Nanobody replacements against a KaiB family protein

The target is a circadian clock KaiB family protein from an unclassified Mesorhizobium, possibly a single domain of it.

Target sequence: MTRKLRADAPVRLRLYVAGDSPAMQTALECRHMILQRLGSRIEIEVIDILEDRHAARSAGILAAPTLSDDTQSPPRRLVGYLGAPEDVLGHFDLLGIGATS

Starting nanobody, numbered sequentially along the chain: QVQLQESGGGLVQPGGSLRLSCAASGTSFLSFLMGWYRQAPGKERELVASIISPTRTNYAESVEGRFTISRDNVKNTLYLQMNSLKPEDTAMYYCRDELRGSWGQGTQVTVSS

Predicted complex (target, then binder):
Amino acid sequence: MTRKLRADAPVRLRLYVAGDSPAMQTALECRHMILQRLGSRIEIEVIDILEDRHAARSAGILAAPTLSDDTQSPPRRLVGYLGAPEDVLGHFDLLGIGATS
Amino acid sequence: QVQLQESGGGLVQPGGSLRLSCAASGTSFLSFLMGWYRQAPGKERELVASIISPTRTNYAESVEGRFTISRDNVKNTLYLQMNSLKPEDTAMYYCRDELRGSWGQGTQVTVSS
């Protein structure tokens, strides 16, 4: 099931991070690649759970990195390894939408 | 809340260079996660470069090898060195503090003969 993306109603994801490990850097790099591919059709807010513990607690985040669609109930999430943009896009039903740009 | 101000834009010939600066005001420090975006007329704003850690940077394919993002923590300033400029680099350039969601006001870069 592939979402239609619109610049005026972007898909909103949250990337929860903690510290500066290679896994966090890989996740942030993946975020960069996804933003490059999808442009303003997607927003990926970064939340540093070491600086904003209330946000992590309220969202029920137990591990980092976690990429989450918190607009769904229950939230749709990927936890741990976030180094393969194609796998990430597939998980969130976003494949096939950045190829024309 | 951090306030960001870009500078260094202007008119330049193809093949030329410019260095953009982005300064945080007051006592606020730039976060560890900073980026440069650009928006050409009639196009969507796009991410062109990021600093994601003290040792890792990322670039859009269209600017890789030509643009270099850097920062000076003493001056609390983010930079974008733009070399080998092309007409397609013409855009309003914005810095962003990605952790805080703060945007600068933008600086215009025009690459034209």

All structures and binding effects here were predicted by computer, not measured.

Step 1. G101N was computed to be favorable and became the parent. This CDR3 position had no lasting target contact as either glycine or asparagine, and the binder's Arg56 lost its hydrogen bond to target Gln25. The contacts did not explain the gain.

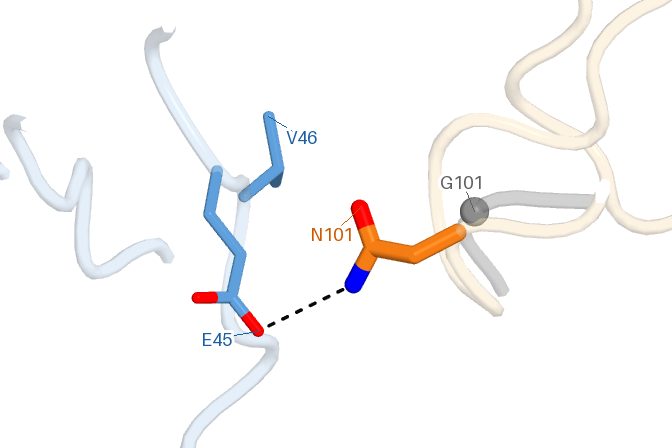
G101N near target Glu45 and Val46, with the old side chain gray, the new one orange and target residues blue. These views use one predicted model apiece and draw its polar contacts as dashes; a bond that most other predictions lack is treated as absent in the text.

Step 2. S53A+L99G+N101Y made binding far less likely, by the model, and was dropped. In the parent, Ser53 in CDR2 rested against target Gln25 and Leu99 in CDR3 against target Asp48, while Asn101 had no partner. The variant could not be placed reliably. Removing the leucine side chain may have cost packing, but the three replacements could not be separated.

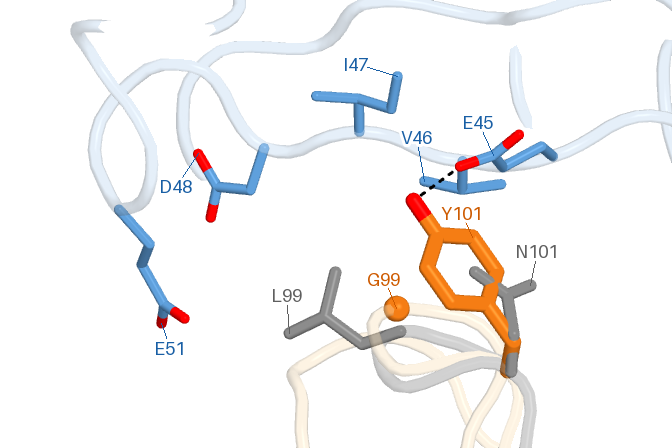
N101Y and L99G with target Glu45, Val46, Ile47, Asp48 and Glu51.

Step 3. With N58L, the modelled interaction got much stronger, giving a new parent. Asn58 in CDR2 had lain against target His32 alone, whereas leucine covered both His32 and Glu29, one helical turn apart. A nonpolar side chain probably suited the histidine ring and the glutamate's carbon stem better than an amide, which is costly to shield from water.

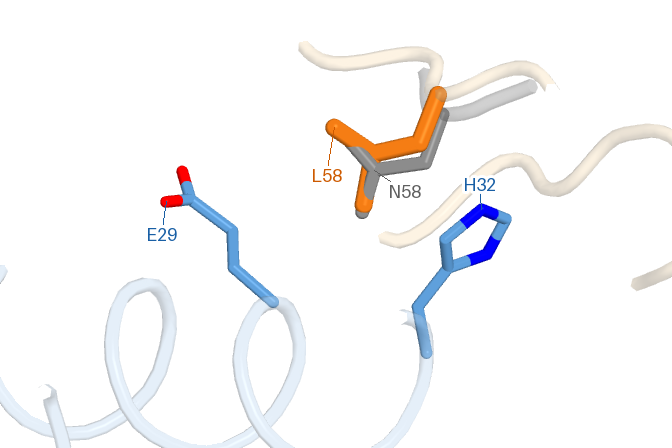
N58L beside target Glu29 and His32.

Step 4. F32P+L33F+L99P was computed to be unfavorable, so the parent stayed. In CDR1, Phe33 kept the leucine's contacts with target Leu28 and Val46 and added Val17, but Pro32 lost the phenylalanine's faint touch on target Leu28 and Asp48. Pro99 only grazed target Val46 and Asp48, where leucine had packed. The binder's Tyr59 gained a backbone hydrogen bond to target His32, while Ser50 lost its bond to that residue and Ile52 left target Glu29. The prolines may have distorted their loops, though no replacement was isolated.

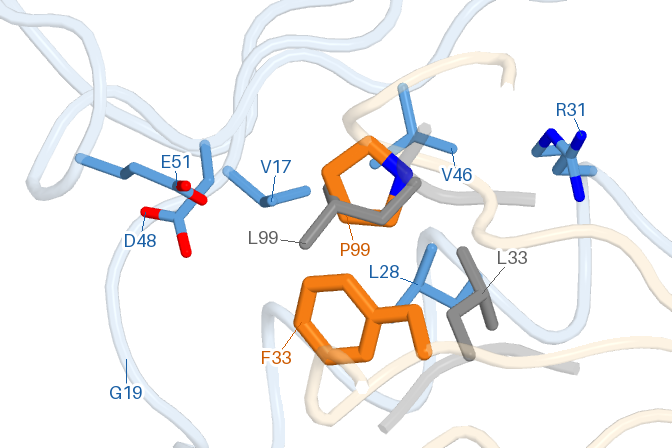
L33F and L99P with target Val17, Leu28, Val46 and Asp48.

Step 5. The modelled interaction got weaker with F29R+L58N+L99I, which was set aside. Binder position 29 had no stable contact before or after. Asn58 kept target His32 but gave up Glu29, and Ile99 kept target Val46 but gave up Asp48. The binder's Phe32 settled onto target Gly19 and Asp20, while Leu33 came off target Leu28 and Ile52 off target Glu29. Undoing step 3 was the likeliest cause.

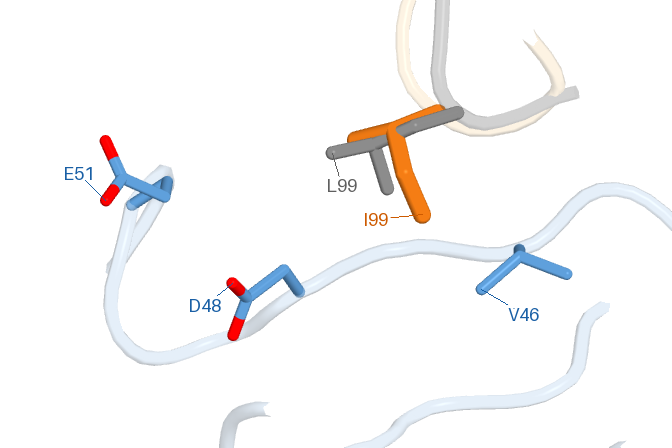
L99I near target Val46, Asp48 and Glu51.

Step 6. S31R was computed to be strongly unfavorable and was not kept. Ser31 in CDR1 had no regular partner, and the arginine only brushed target Glu51, without a salt bridge. An unpaired charge at the rim may have been a burden, but so slight a contact did not account for the size of the loss.

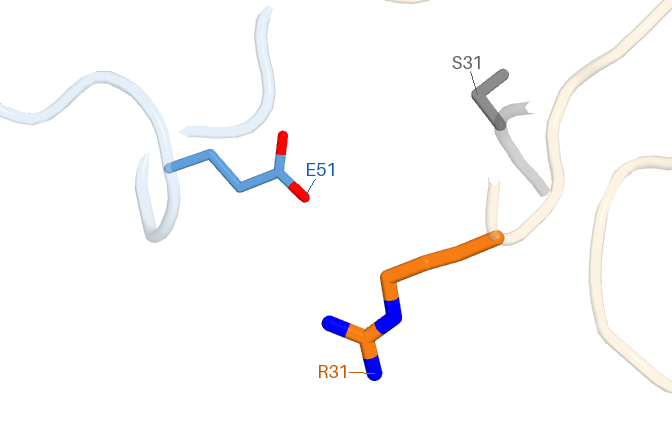
S31R with target Glu51.

Step 7. By the model, L33M+I52V+L99E was much less likely to bind, and the parent stood. The binder's Leu33 had covered target Leu28 and Val46, Ile52 had covered Leu28 and Glu29, and Leu99 had covered Val46 and Asp48. No trustworthy complex emerged. A glutamate beside a valine and an aspartate was a plausible culprit, although the other two replacements also altered nonpolar packing.

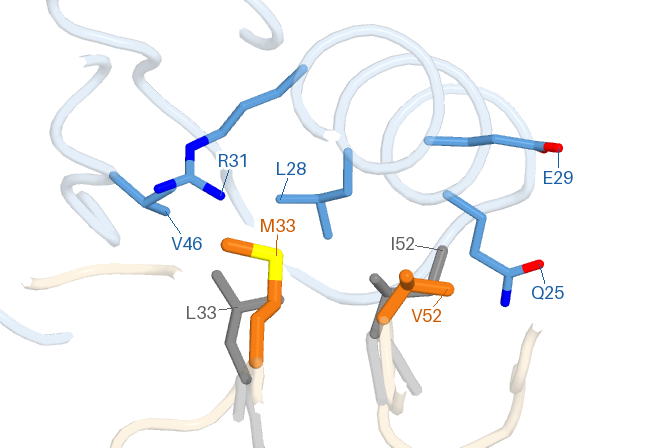
L33M and I52V with target Gln25, Leu28, Glu29 and Val46.

Step 8. R96S weakened the modelled interaction and was discarded. Arg96 in CDR3 sat near the like charge of target Arg31, but it also formed a salt bridge with target Glu43. Serine did neither, and the binder's Asn101 picked up a hydrogen bond to target Glu45. The salt bridge was apparently worth more than relief from the repulsion.

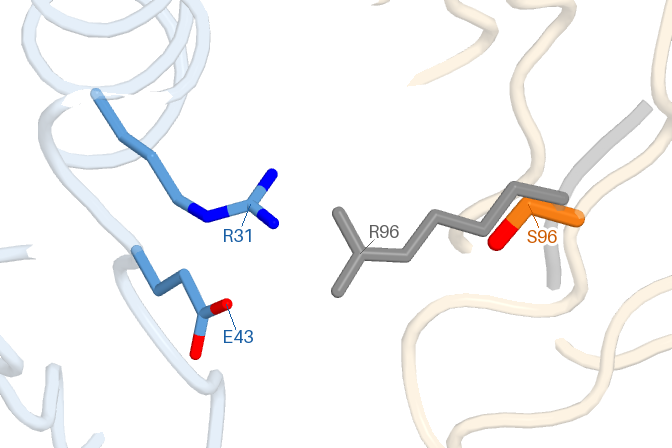
R96S with target Arg31 and Glu43.

Step 9. P54A left predicted binding essentially unchanged, and proline was retained. Pro54 in CDR2 had only skimmed target Asp20, and alanine made no consistent contact, so there was probably little to lose.

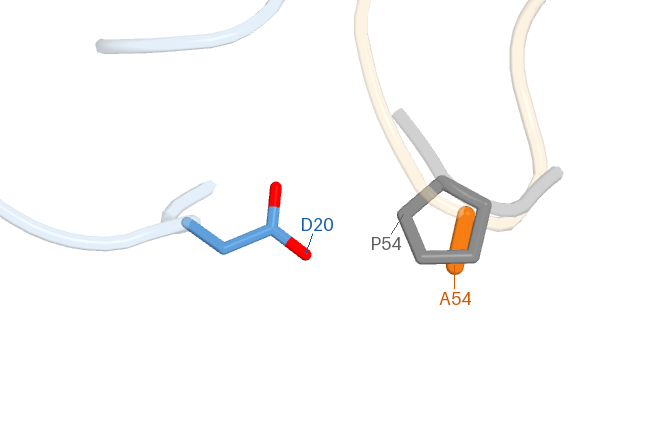
P54A near target Asp20.

Step 10. L58R was less likely to bind, by the model, and leucine stayed. Arginine still lay on target Glu29 and His32 and also reached Met33, while the binder's Arg56 regained its hydrogen bond to target Gln25. Arg58 formed no salt bridge with Glu29, however, so the added reach may not have paid for putting a charge where leucine had fitted.

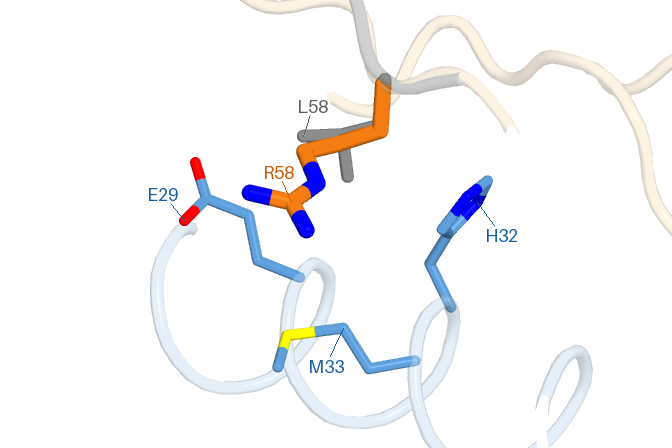
L58R with target Glu29, His32 and Met33.

Step 11. For L58Q, the computed effect was strongly unfavorable, and the parent was kept. Glutamine touched the same target residues as leucine, Glu29 and His32. With asparagine and arginine also behind leucine, this suggested that nonpolar character mattered more here than reaching those partners.

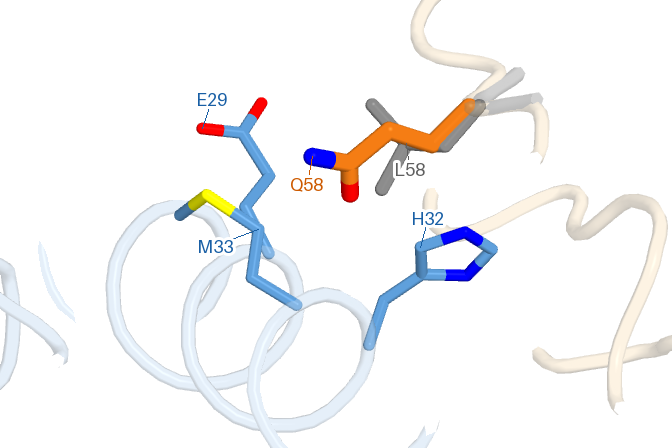
L58Q with target Glu29, His32 and Met33.

Step 12. S50Y made the modelled interaction far weaker and was not carried forward. Ser50 in CDR2 had hydrogen-bonded to target His32, and the tyrosine variant had no dependable binding position. The large ring probably found no room beside a histidine already covered by the binder's Leu47 and Leu58.

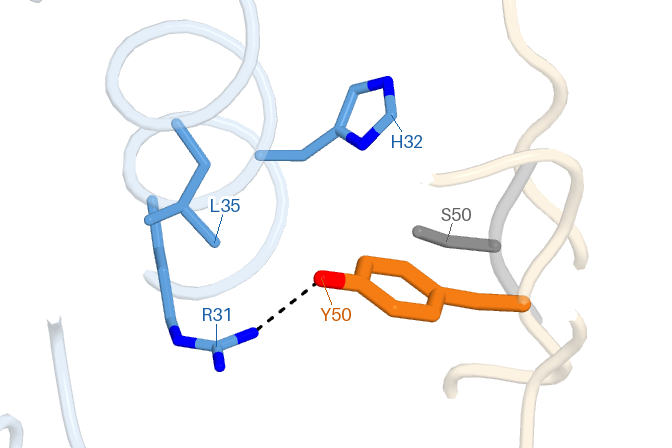
S50Y with target Arg31, His32 and Leu35.

Step 13. P54Q was computed to be about neutral, leaving the parent in place. Like alanine, glutamine lost the proline's marginal contact with target Asp20 and found no other. This binder position seemed to contribute little.

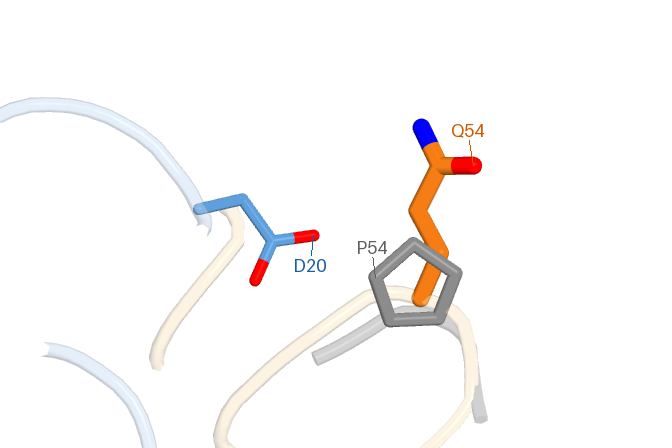
P54Q near target Asp20.

Step 14. With F29R+S31R+S53G, the modelled interaction got stronger, and all three replacements entered the parent. The binder's Arg31, where serine had no partner, formed salt bridges with target Asp48 and Glu51 and packed against Glu51. Arg29 stayed free of lasting contacts, and Gly53 traded the serine's packing on target Gln25 for a light touch on Asp20. The binder's Phe32 packed onto target Gly19, Asp20 and Asp48, while Leu33 left target Leu28 and Ile52 left target Glu29. S31R alone had been strongly unfavorable in prediction, so its companions may have shifted the loops enough for it to pair with both acids. A similar rearrangement accompanied F29R in step 5, but no single replacement could be credited.

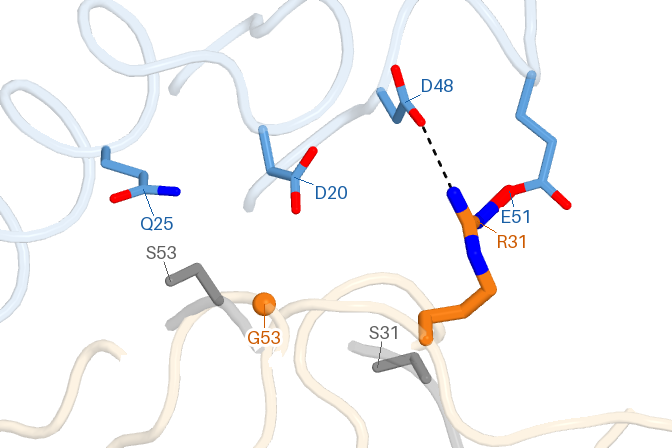
S31R and S53G with target Asp20, Gln25, Asp48 and Glu51.

Step 15. L99I made no real difference to the modelled interaction, and Leu99 remained. Both side chains rested on target Val46, which apparently accepted either branched nonpolar shape. Although the parent had changed, this supported L58N as the main problem in step 5.

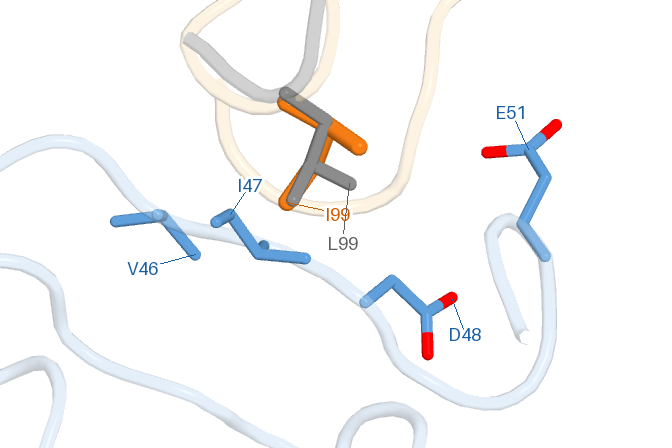
L99I with target Val46, Ile47, Asp48 and Glu51.

Step 16. By the model, S28R was about as likely to bind as the parent and was not adopted. Neither serine nor arginine at this CDR1 position held a target contact, so the extra charge presumably faced solvent.

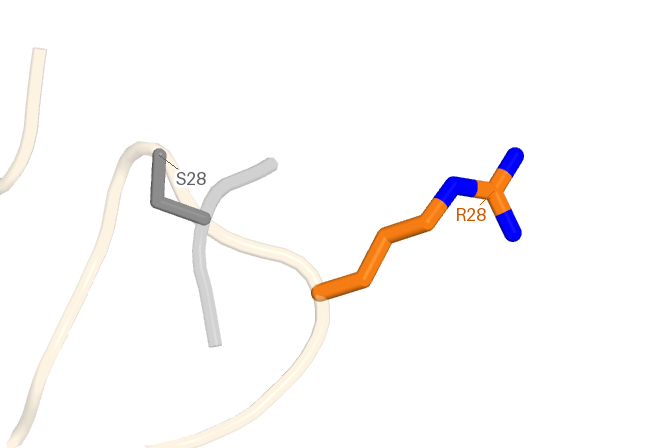
S28R, with the old binder overlaid on the new pose and no target residue close enough to draw.

Step 17. F32D+L33S+Y59H was computed to be highly unfavorable and was dropped. The binder's Phe32 had packed on target Gly19, Asp20 and Asp48, Leu33 on target Val46, and Tyr59 had just grazed target His32. The variant yielded no credible arrangement. Putting an aspartate near two target aspartates while removing two nonpolar side chains could explain this, though the individual effects were unresolved.

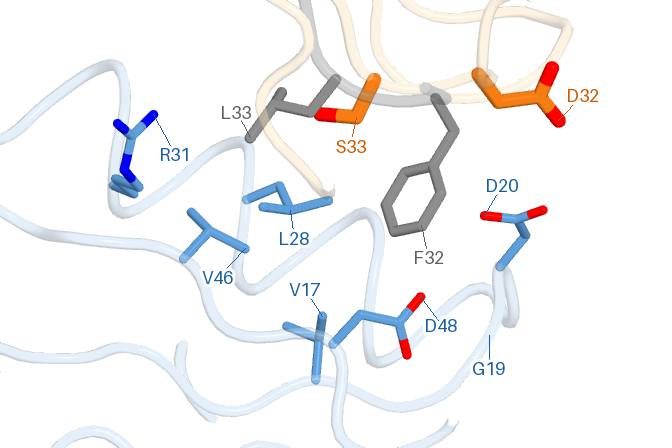
F32D and L33S with target Gly19, Asp20, Leu28, Val46 and Asp48.

The best design came from step 14 and carried F29R+S31R+S53G+N58L+G101N. It had a confidently modelled interface and was far more likely to bind than the start, by the model.

Final nanobody: QVQLQESGGGLVQPGGSLRLSCAASGTSRLRFLMGWYRQAPGKERELVASIIGPTRTLYAESVEGRFTISRDNVKNTLYLQMNSLKPEDTAMYYCRDELRNSWGQGTQVTVSS

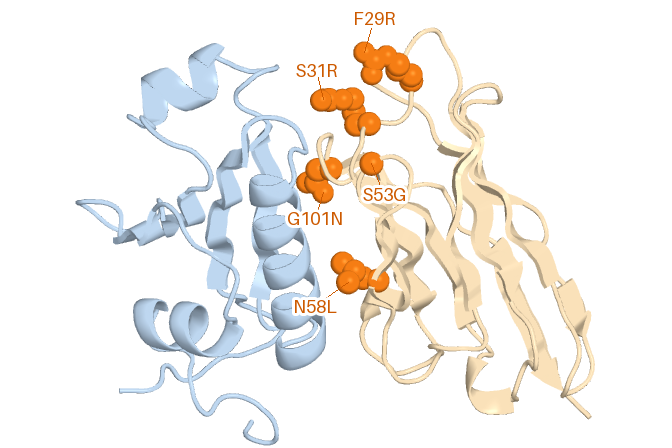
The whole final complex, with the target pale blue, the binder pale orange and side chains that differ from the start as orange spheres.

On the target's helix, the predictions favored nonpolar cover: binder Leu58 over Glu29 and His32, framework Leu47 over His32 and Leu35, and Ile52 over Gln25 and Leu28. Leu58 had the clearest support, and a small Ser50 supplied a hydrogen bond to His32. Target Val46 was met by binder Leu33 and by leucine or isoleucine at 99, while the aromatic Phe32 covered target Gly19, Asp20 and Asp48.

Around this core, the predictions favored paired charges. Binder Arg31 met target Asp48 and Glu51, but was favorable only in a design that also had Arg29 and Gly53. Binder Arg56 paired with target Glu29 and binder Glu98 with target Arg31, although neither was varied. Arg96 was worth keeping despite the nearby like charge, while positions 28 and 54 tolerated the replacements tried.

The predictions argued against polar or charged side chains at binder position 58, a bulky ring at 50 and serine at 96. Less certainly, since these came only in combinations, they disfavored acids or prolines at 32 and 99 and the loss of nonpolar bulk at 33 and 99.